# Reading a nanobody interface on a YlbF family regulator

A glutamine on one of the target's helices stands out at this site, because the starting nanobody forms hydrogen bonds to it through the backbone of both CDR1 and CDR2. The target is a YlbF family regulator from Eubacteriales, possibly a single domain of it. All structures and binding changes here come from computation, not from experiment.

Target sequence: MGRIDELKAELIQAVLDSEEYREYKRLEAEVSKNADLKRAIDEFRRRNFEIQYNDEIQEIDENISQLEAQYADMRNQGLAKSYFSAELCLCRLVQDVCVSLVDAVDFDVDFLNESGR

Starting nanobody: QVQLQESGGGLVQPGGSLRLSCAASGSLLDFIRLGWYRQPPGKQREWVATILMGVILNYADSVKGRFAISRDNAKNTVYLQMNDLKPEDTAVYYCNARNPLETSWGQGTQVTVSS

This is the structural model for those sequences.
């Protein structure tokens, strides 16, 4: 109990001290200073989320293409591009921690292996 | 841009099973969302299943309990295990990978469920 809790706290602090987290937060702050840019980023994210998680959405491929085209200038320029890149780096760091832990714990999941061998 | 290649489709009888594979040309860790979509004949592409952040799984209601999405990061491969297949599962199945910078689709693999 105490050992795992201590290492968990140390791991969390290492993530918060990481260059990935610091750069993401720095760019988040810079984006927040530009109200028009912040609004555009938030709208792009909101619409992207709706397309991904609404199981009633038709024409998924076309909707994604239209969204990406509408926001292409914003996504490929300056501060916004840097911000999305930093977000990717941070997400990669966090995902690697999560996946590594989950994959290392060898649960019996035979019920998921229904391939018929 | 990552390349995605689906395989494992085919013709199967109702009640049968298939396992689809999607090989990525790069690391799966580059993508926040990995998923499967399908396009039934004469219809639009629809969502099937997603892995979020490598660990959170979600399914469309129509496939819950019959389909299972999974990944093998060592092989950079995403899977869709399809059990108890029905004629309405007939479609071209597409692999999808997304991050803040890009969205990538595979070419698709045909699954046909008919007696």
């Amino acid at each position: 109990m105490g050992r795992i809790d201590e290492l968990k706290a140390e791991l969390i602090q290492a993530v918060l001290d990481s260059e990935e987290y610091r750069e993401y937060k720095r760019l988040e702050a810079e984006v927040s200073k530009n109200a028009d840019l912040k609004r555009a980023i938030d709208e792009f994210r909101r619409r992207n989320f709706e397309i991904q998680y609404n199981d009633e959405i038709q024409e998924i491929d076309e909707n994604i293409s239209q969204l990406e085209a509408q926001y292409a200038d914003m996504r490929n320029q300056g501060l916004a591009k840097s911000y999305f890149s930093a977000e990717l780096c941070l997400c990669r760091l966090v995902q690697d921690v999560c996946v590594s832990l989950v994959d290392a714990v060898d649960f019996d999941v035979d019920f998921l292996n229904e391939s018929g061998r | 841009q990552v390349q995605l290649q689906e395989s494992g489709g085919g013709l199967v009888q109702p009640g049968g099973s298939l396992r689809l594979s999607c090989a990525a040309s790069g690391s799966l860790l580059d993508f926040i969302r990995l998923g499967w979509y399908r396009q039934p004949p004469g219809k639009q592409r629809e969502w099937v299943a997603t892995i979020l952040m490598g660990v959170i799984l979600n399914y469309a209601d129509s496939v819950k309990g019959r389909f299972a999405i999974s990944r093998d990061n060592a092989k950079n491969t995403v899977y869709l295990q399809m059990n108890d297949l029905k004629p309405e599962d007939t479609a071209v199945y597409y692999c999808n990978a997304r991050n803040p910078l890009e969205t990538s689709w595979g070419q698709g693999t045909q699954v046909t469920v008919s007696s």

Residues are numbered sequentially along each chain, not by an antibody scheme, which makes that glutamine target Q95. Replacements are always in the nanobody, and each trial modifies the running best, initially the starting design.

## Trial 1

L28 in CDR1 only grazes target Q95. What does L28→K do?

Result: The modelled interaction gets weaker, and the variant cannot be placed reliably. Leucine's scant contact does not explain the loss, though it may help shape the loop. The starting design stays.

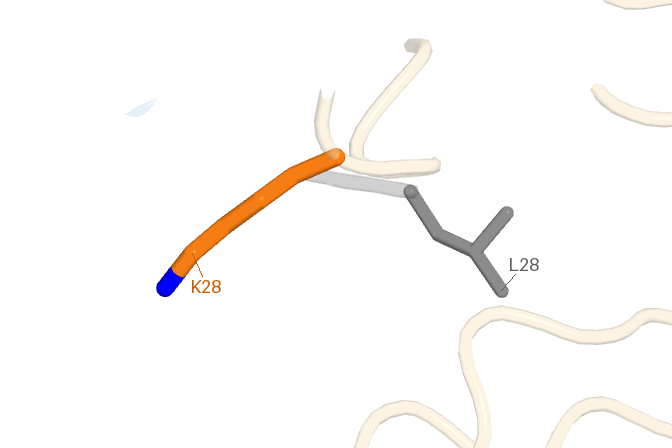
L28→K is overlaid on the earlier pose, with the old side chain gray, the new one orange and no target residue (blue in these close-ups) near enough to draw. Dashes in these pictures mark polar contacts in a single prediction; some don't hold up in repeat predictions, and the text doesn't count them.

## Trial 2

D30 in CDR1 forms a salt bridge with target R92. R98 in CDR3 hydrogen-bonds to target N48 and lies against Q52 and I64. How do D30→S and R98→N fare together?

Result: Computed binding is essentially unchanged, and neither is kept. S30 just brushes target L88 and R92, and N98 just brushes Q52. The salt bridge may be dispensable, unless the two effects cancel.

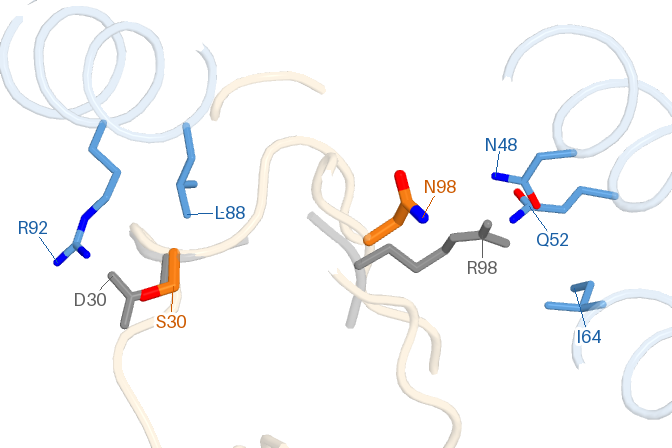
D30→S and R98→N appear with target N48, Q52, I64, L88 and R92.

## Trial 3

L29 in CDR1 rests against target Q95 and D96, and its backbone hydrogen-bonds to Q95. What follows from L29→W?

Result: This is a predicted loss, with no dependable pose, so leucine stays. The bulky indole may not fit where the backbone approaches the helix so closely.

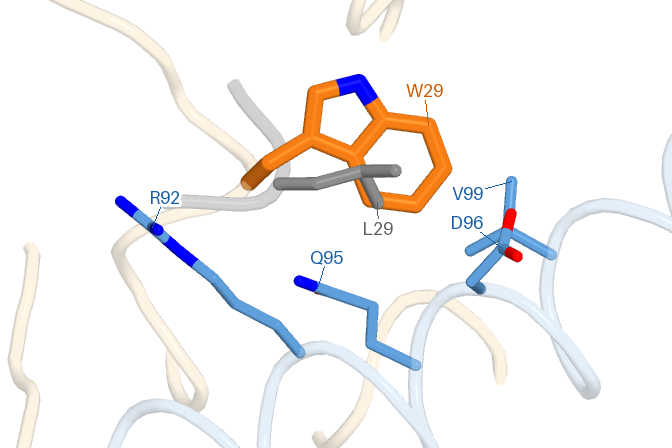
L29→W is shown beside target R92, Q95, D96 and V99.

## Trial 4

L52 in CDR2 makes slight contact with target Y53, while N99 in CDR3 leans on target L88. What happens with L52→I and N99→L?

Result: The pair is expected to hurt binding and is dropped. The model finds no convincing arrangement, and this trial alone cannot say which replacement is responsible.

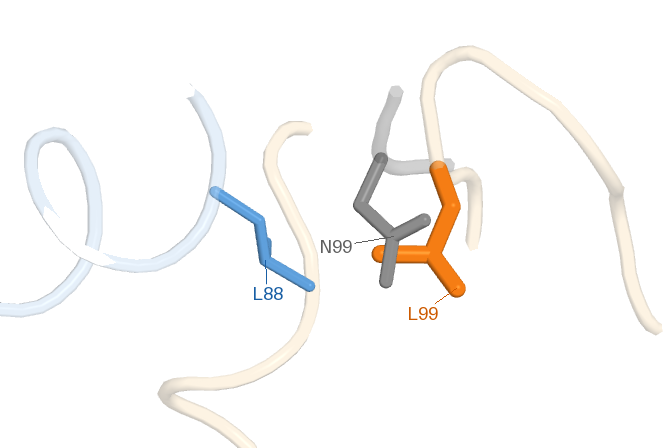
N99→L is shown with target L88.

## Trial 5

Nanobody R98 contacts target N48, Q52 and I64. What is the effect of the nonpolar replacement R98→I?

Result: Predicted binding holds level, and the running best stands. I98 has no lasting target contact, and the pose shifts. Nanobody R45 now bonds to the backbone of target Q52 and D55, and nanobody Y94 meets target I57, perhaps offsetting contacts lost elsewhere.

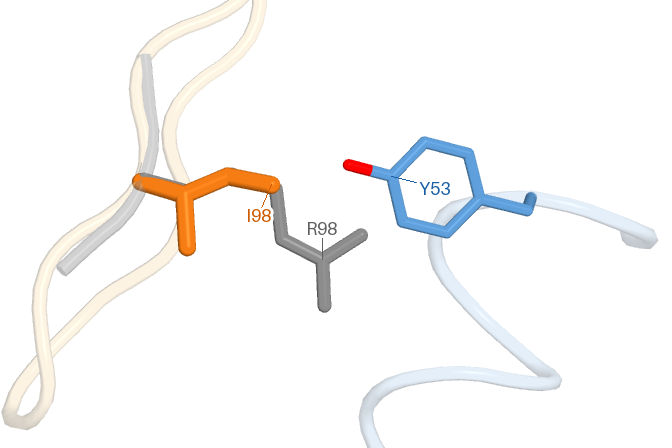
R98→I appears near target Y53, with the old binder overlaid on the new pose.

## Trial 6

I32 in CDR1 sits against target C91, and R98 hydrogen-bonds to target N48. Where do I32→S and R98→E lead?

Result: The modelled interaction gets stronger, and this variant becomes the running best. E98 hydrogen-bonds to target N48 and Q52, while S32 only skims Q95. Nanobody L101 gains contact with target L88, although G54 loses its bond to target Q95. A carboxylate plausibly suits the target's amide side chains, but neither replacement can claim the gain alone.

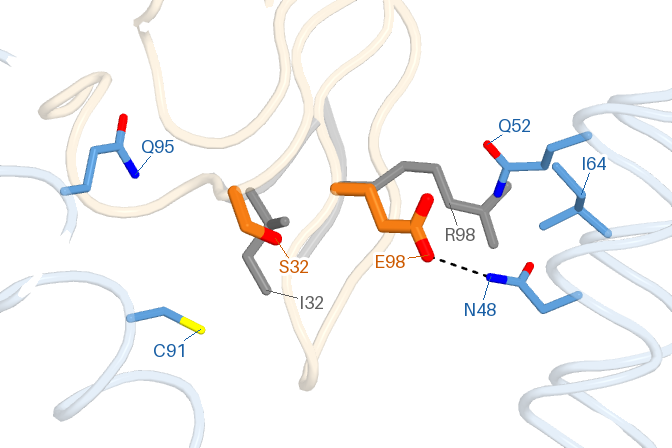
I32→S and R98→E appear with target N48, Q52, I64, C91 and Q95.

## Trial 7

Nanobody L28 still has only glancing contact with target Q95. How does L28→W compare?

Result: Computed binding goes down, so leucine remains. Tryptophan reaches Q95 no better, and the contacts offer no clear cause.

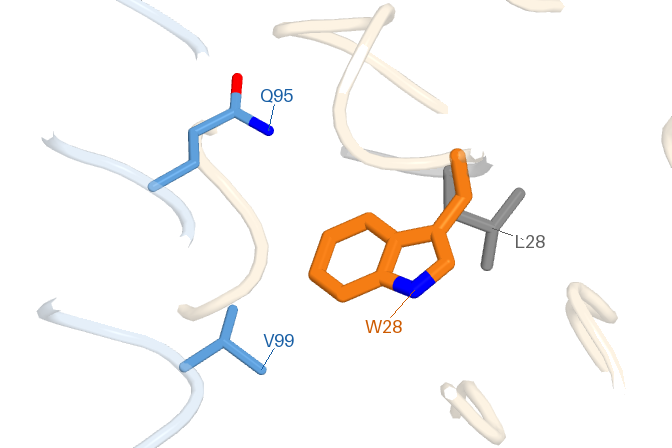
L28→W is shown with target Q95 and V99.

## Trial 8

G54 in CDR2 lightly touches target Q95 and V99. What comes of G54→L?

Result: The predicted loss is large, no trustworthy pose emerges, and glycine stays. There may be no room for a side chain so near the helix, or the loop may need backbone angles that glycine adopts most easily.

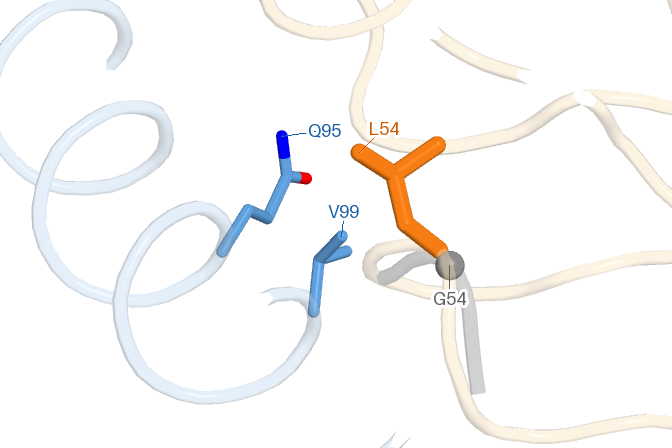
G54→L is shown beside target Q95 and V99.

## Trial 9

Nanobody L52 now has no persistent target contact. What does L52→I do on its own?

Result: Binding is predicted to stay about the same, and the replacement is not adopted. I52 also stays clear of the target, which probably explains the tolerance, though nanobody W105 loses touch with target I60.

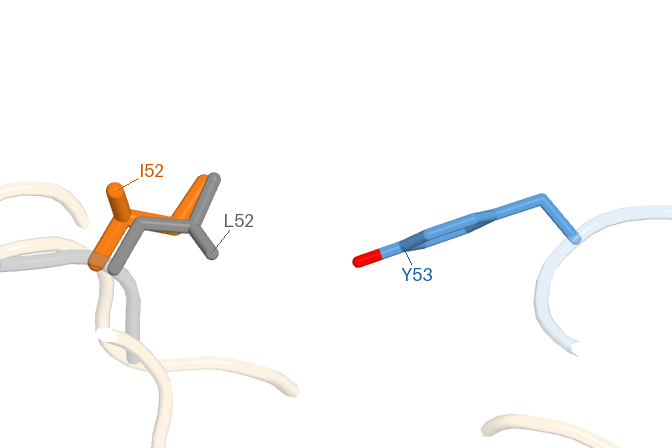
L52→I is shown near target Y53.

## Trial 10

V55 in CDR2 nestles against target C98, V99 and V102, and nanobody N99 against target L88. How do V55→A and N99→T turn out?

Result: They are predicted to impair binding severely, leave the pose uncertain and are discarded. Alanine would cover less of that hydrophobic patch, but threonine may contribute to the loss too.

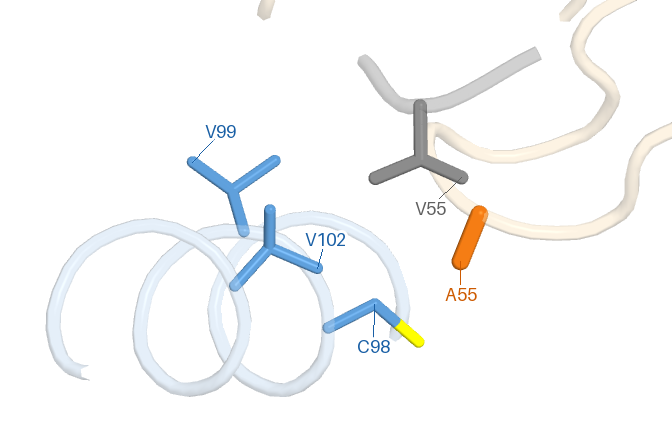
V55→A appears with target C98, V99 and V102.

## Trial 11

G54 lies at the edge of target Q95 and V99, while T103 in CDR3 contacts target I64. What if G54→L is combined with T103→I?

Result: Computed binding falls sharply, without a credible pose, and neither is kept. G54→L alone has a similar effect, so little can be learned about T103→I.

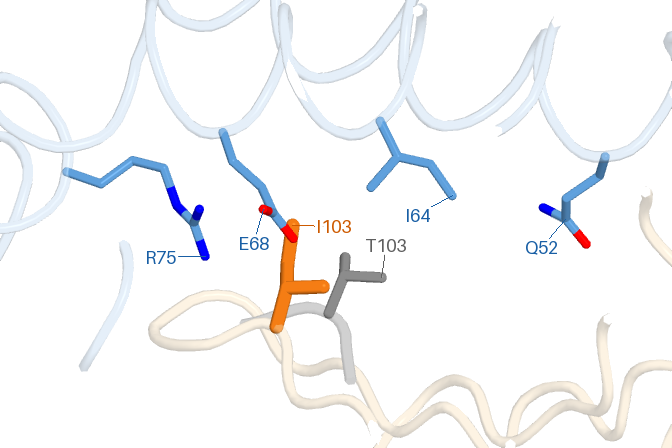
T103→I is shown with target Q52, I64, E68 and R75.

## Trial 12

Nanobody L28 grazes target Q95, and N96 in CDR3 grazes target Q52. What do L28→F and N96→G bring?

Result: The modelled interaction weakens, and the running best stands. The F28 backbone gains a hydrogen bond to target Q95, while G96 has no stable contact. Glycine might loosen CDR3, or the ring might disturb CDR1. Either way, an added bond does not guarantee a predicted gain.

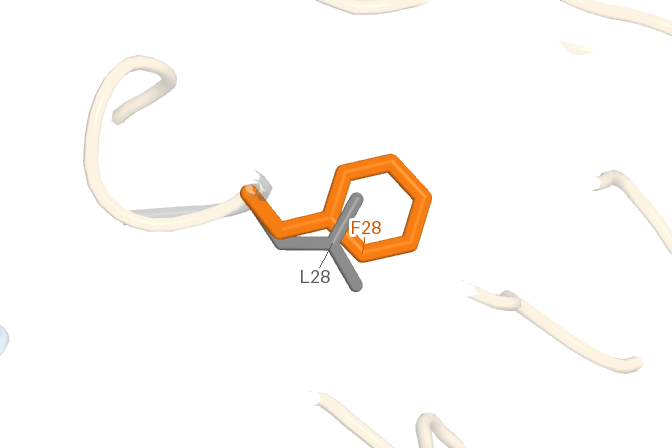
L28→F is shown with no target residue close enough to draw.

## Trial 13

L101 in CDR3 lies against target F84, S85 and L88, and its backbone bonds to target R75. Nanobody L28 skims target Q95. What is the outcome of L28→F with L101→Y?

Result: The pair is expected to hurt binding badly and is set aside, with no reliable pose. Tyrosine may be too large or polar for this largely hydrophobic spot, though its effect is not isolated.

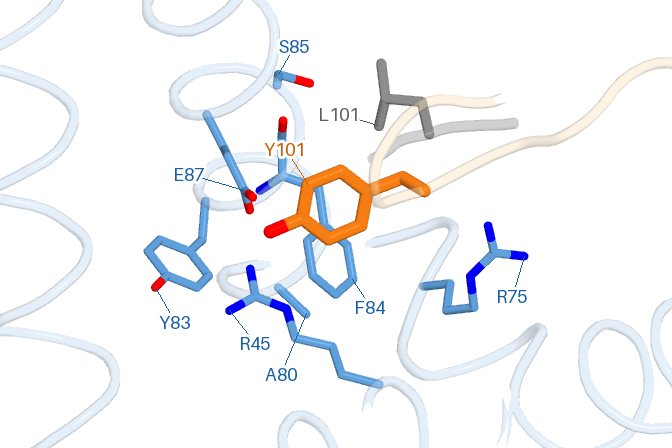
L101→Y is overlaid on the earlier pose, near target residues including R75, F84, S85 and E87.

## Trial 14

Nanobody S32 makes only faint contact with target Q95. What does S32→V change?

Result: Computed binding hardly moves, so serine stays. Valine restores contact with target C91, while framework contacts with target I60, L112 and N113 disappear. Nonpolar contact at position 32 seems to offer little net benefit.

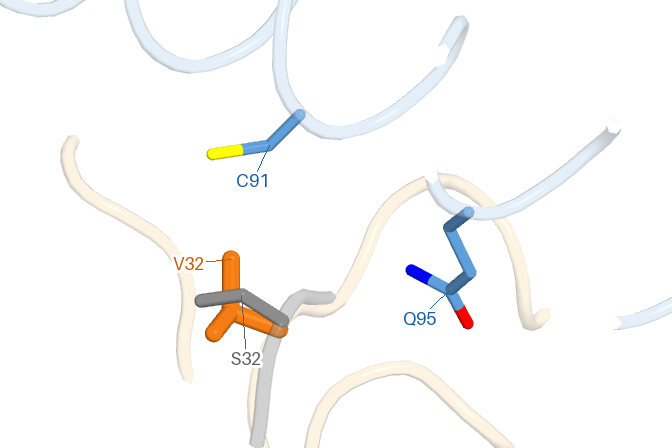
S32→V appears with target C91 and Q95.

## Trial 15

Nanobody N99 rests on target L88. How does N99→L fare alone?

Result: It is predicted to impair binding and is not kept. L99 scarcely reaches L88, and the pose shifts. Nanobody R45 gains bonds to the target backbone, but P100 loses target L88 and L29 loses target D96. Asparagine may help hold the loop's shape, so a hydrophobic neighbor need not call for a hydrophobic replacement.

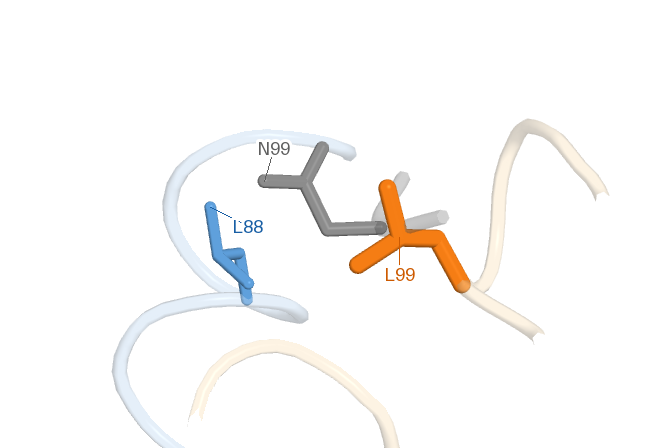
N99→L is shown beside target L88.

## Trial 16

P100 in CDR3 sits against target F84, E87 and L88. What follows from P100→V?

Result: The predicted gain is large, and this variant becomes the running best. V100 keeps contact with target E87 and L88. Nanobody L29 reaches target V99, nanobody Q39 bonds to target E56, and nanobody R45 bonds to the backbone of target Q52, while L101 loses its bond to target R75. Removing proline's ring may let the loop, and with it the whole nanobody, settle more favorably.

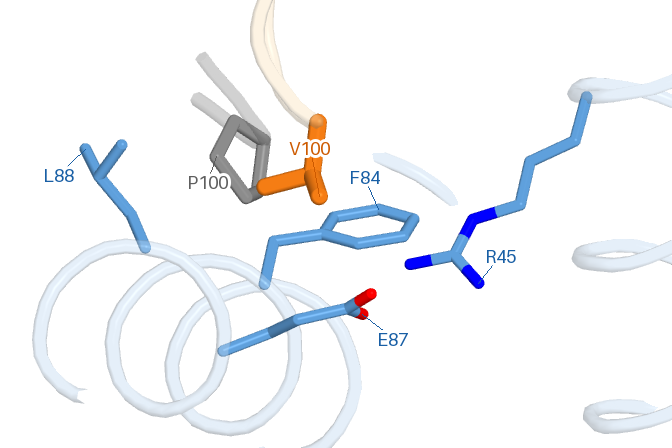
P100→V appears with target R45, F84, E87 and L88.

## Trial 17

R33 in CDR1 hydrogen-bonds to target Y53, and the G54 backbone again bonds to target Q95. What happens with R33→E and G54→Q?

Result: The modelled interaction gets much weaker, the pose is unresolved, and both are dropped. This fits a need for glycine at position 54, although the charge reversal at 33 could also be costly.

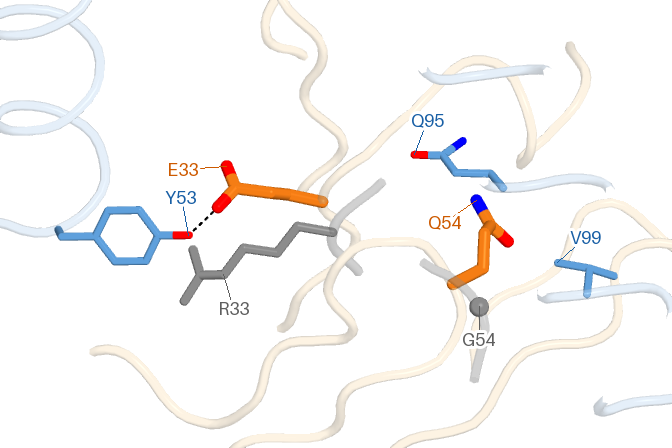
R33→E and G54→Q appear with target Y53, Q95 and V99.

## Trial 18

M53 in CDR2 lies across target C91, V94 and Q95, and nanobody T103 now touches target Q52. How do M53→I and T103→L compare?

Result: Computed binding drops steeply, and the running best stands. L103 contacts target Q52 and Y53, with a backbone bond to Q52, but I53 merely brushes target Q95, C98 and V99. Lost methionine packing is a likely cause, though the pairing leaves this open.

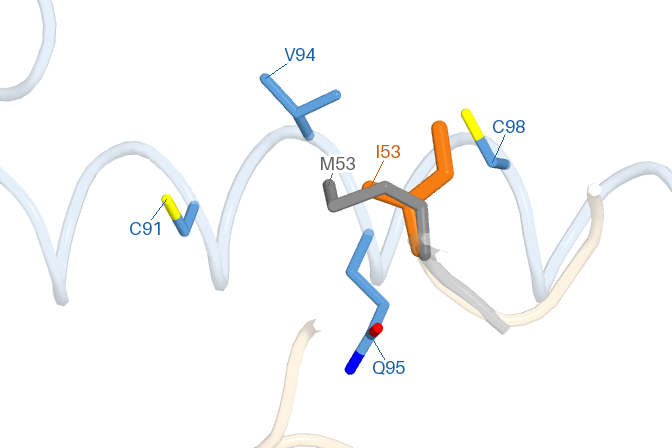
M53→I is shown with target C91, V94, Q95 and C98.

## Trial 19

Nanobody M53 covers target C91, V94 and Q95. What does M53→P do?

Result: It brings a large predicted loss and is not kept. Proline only grazes Q95, and nanobody L29 loses its contacts with target Q95 and D96. Methionine's long, flexible side chain probably fills a space that neither proline nor isoleucine can.

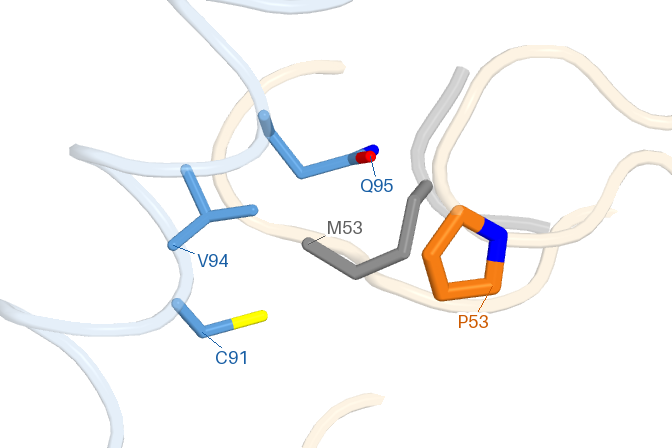
M53→P appears with target C91, V94 and Q95.

## What the target wants from a binder

The best design overall comes from trial 16 and carries I32→S, R98→E and P100→V. It is predicted to bind far better than the start, with moderate confidence in the modelled interface.

Final nanobody: QVQLQESGGGLVQPGGSLRLSCAASGSLLDFSRLGWYRQPPGKQREWVATILMGVILNYADSVKGRFAISRDNAKNTVYLQMNDLKPEDTAVYYCNAENVLETSWGQGTQVTVSS

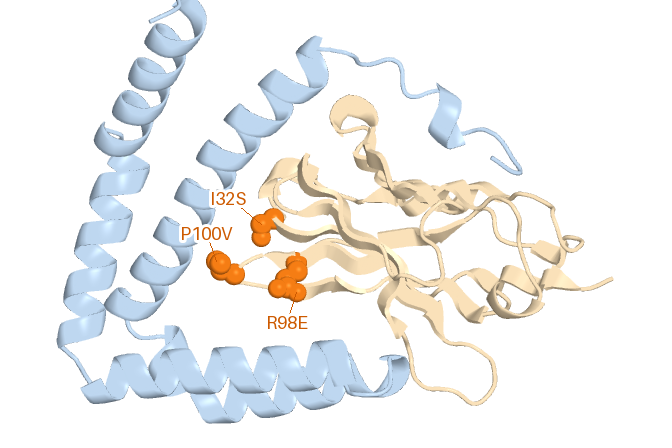
The final complex shows the target in pale blue, the nanobody in pale orange and the side chains that differ from the start as orange spheres.

The predictions favor keeping the backbone of nanobody L29, F31 and G54 bonded to target Q95. Nearby, they favor flexible, nonpolar M53 against target C91 and V94, glycine at 54, and V55 over target C98, V99 and V102. In CDR3, they favor N99, V100 and L101 around target L88, with valine well ahead of proline. The evidence for V55 and L101 comes only from paired replacements.

Target Y53 draws polar partners in the final model, including nanobody R33, N96 and E98, the last adopted only together with S32. Framework R45 and W105 also meet this region, while nanobody D30 and R71 form salt bridges with target R92 and D103. Positions 32 and 52 tolerate the modest changes tried.

The predictions argue against lysine or aromatic rings at 28, tryptophan at 29, short or rigid substitutes for M53, bulky side chains at 54 and leucine at 99.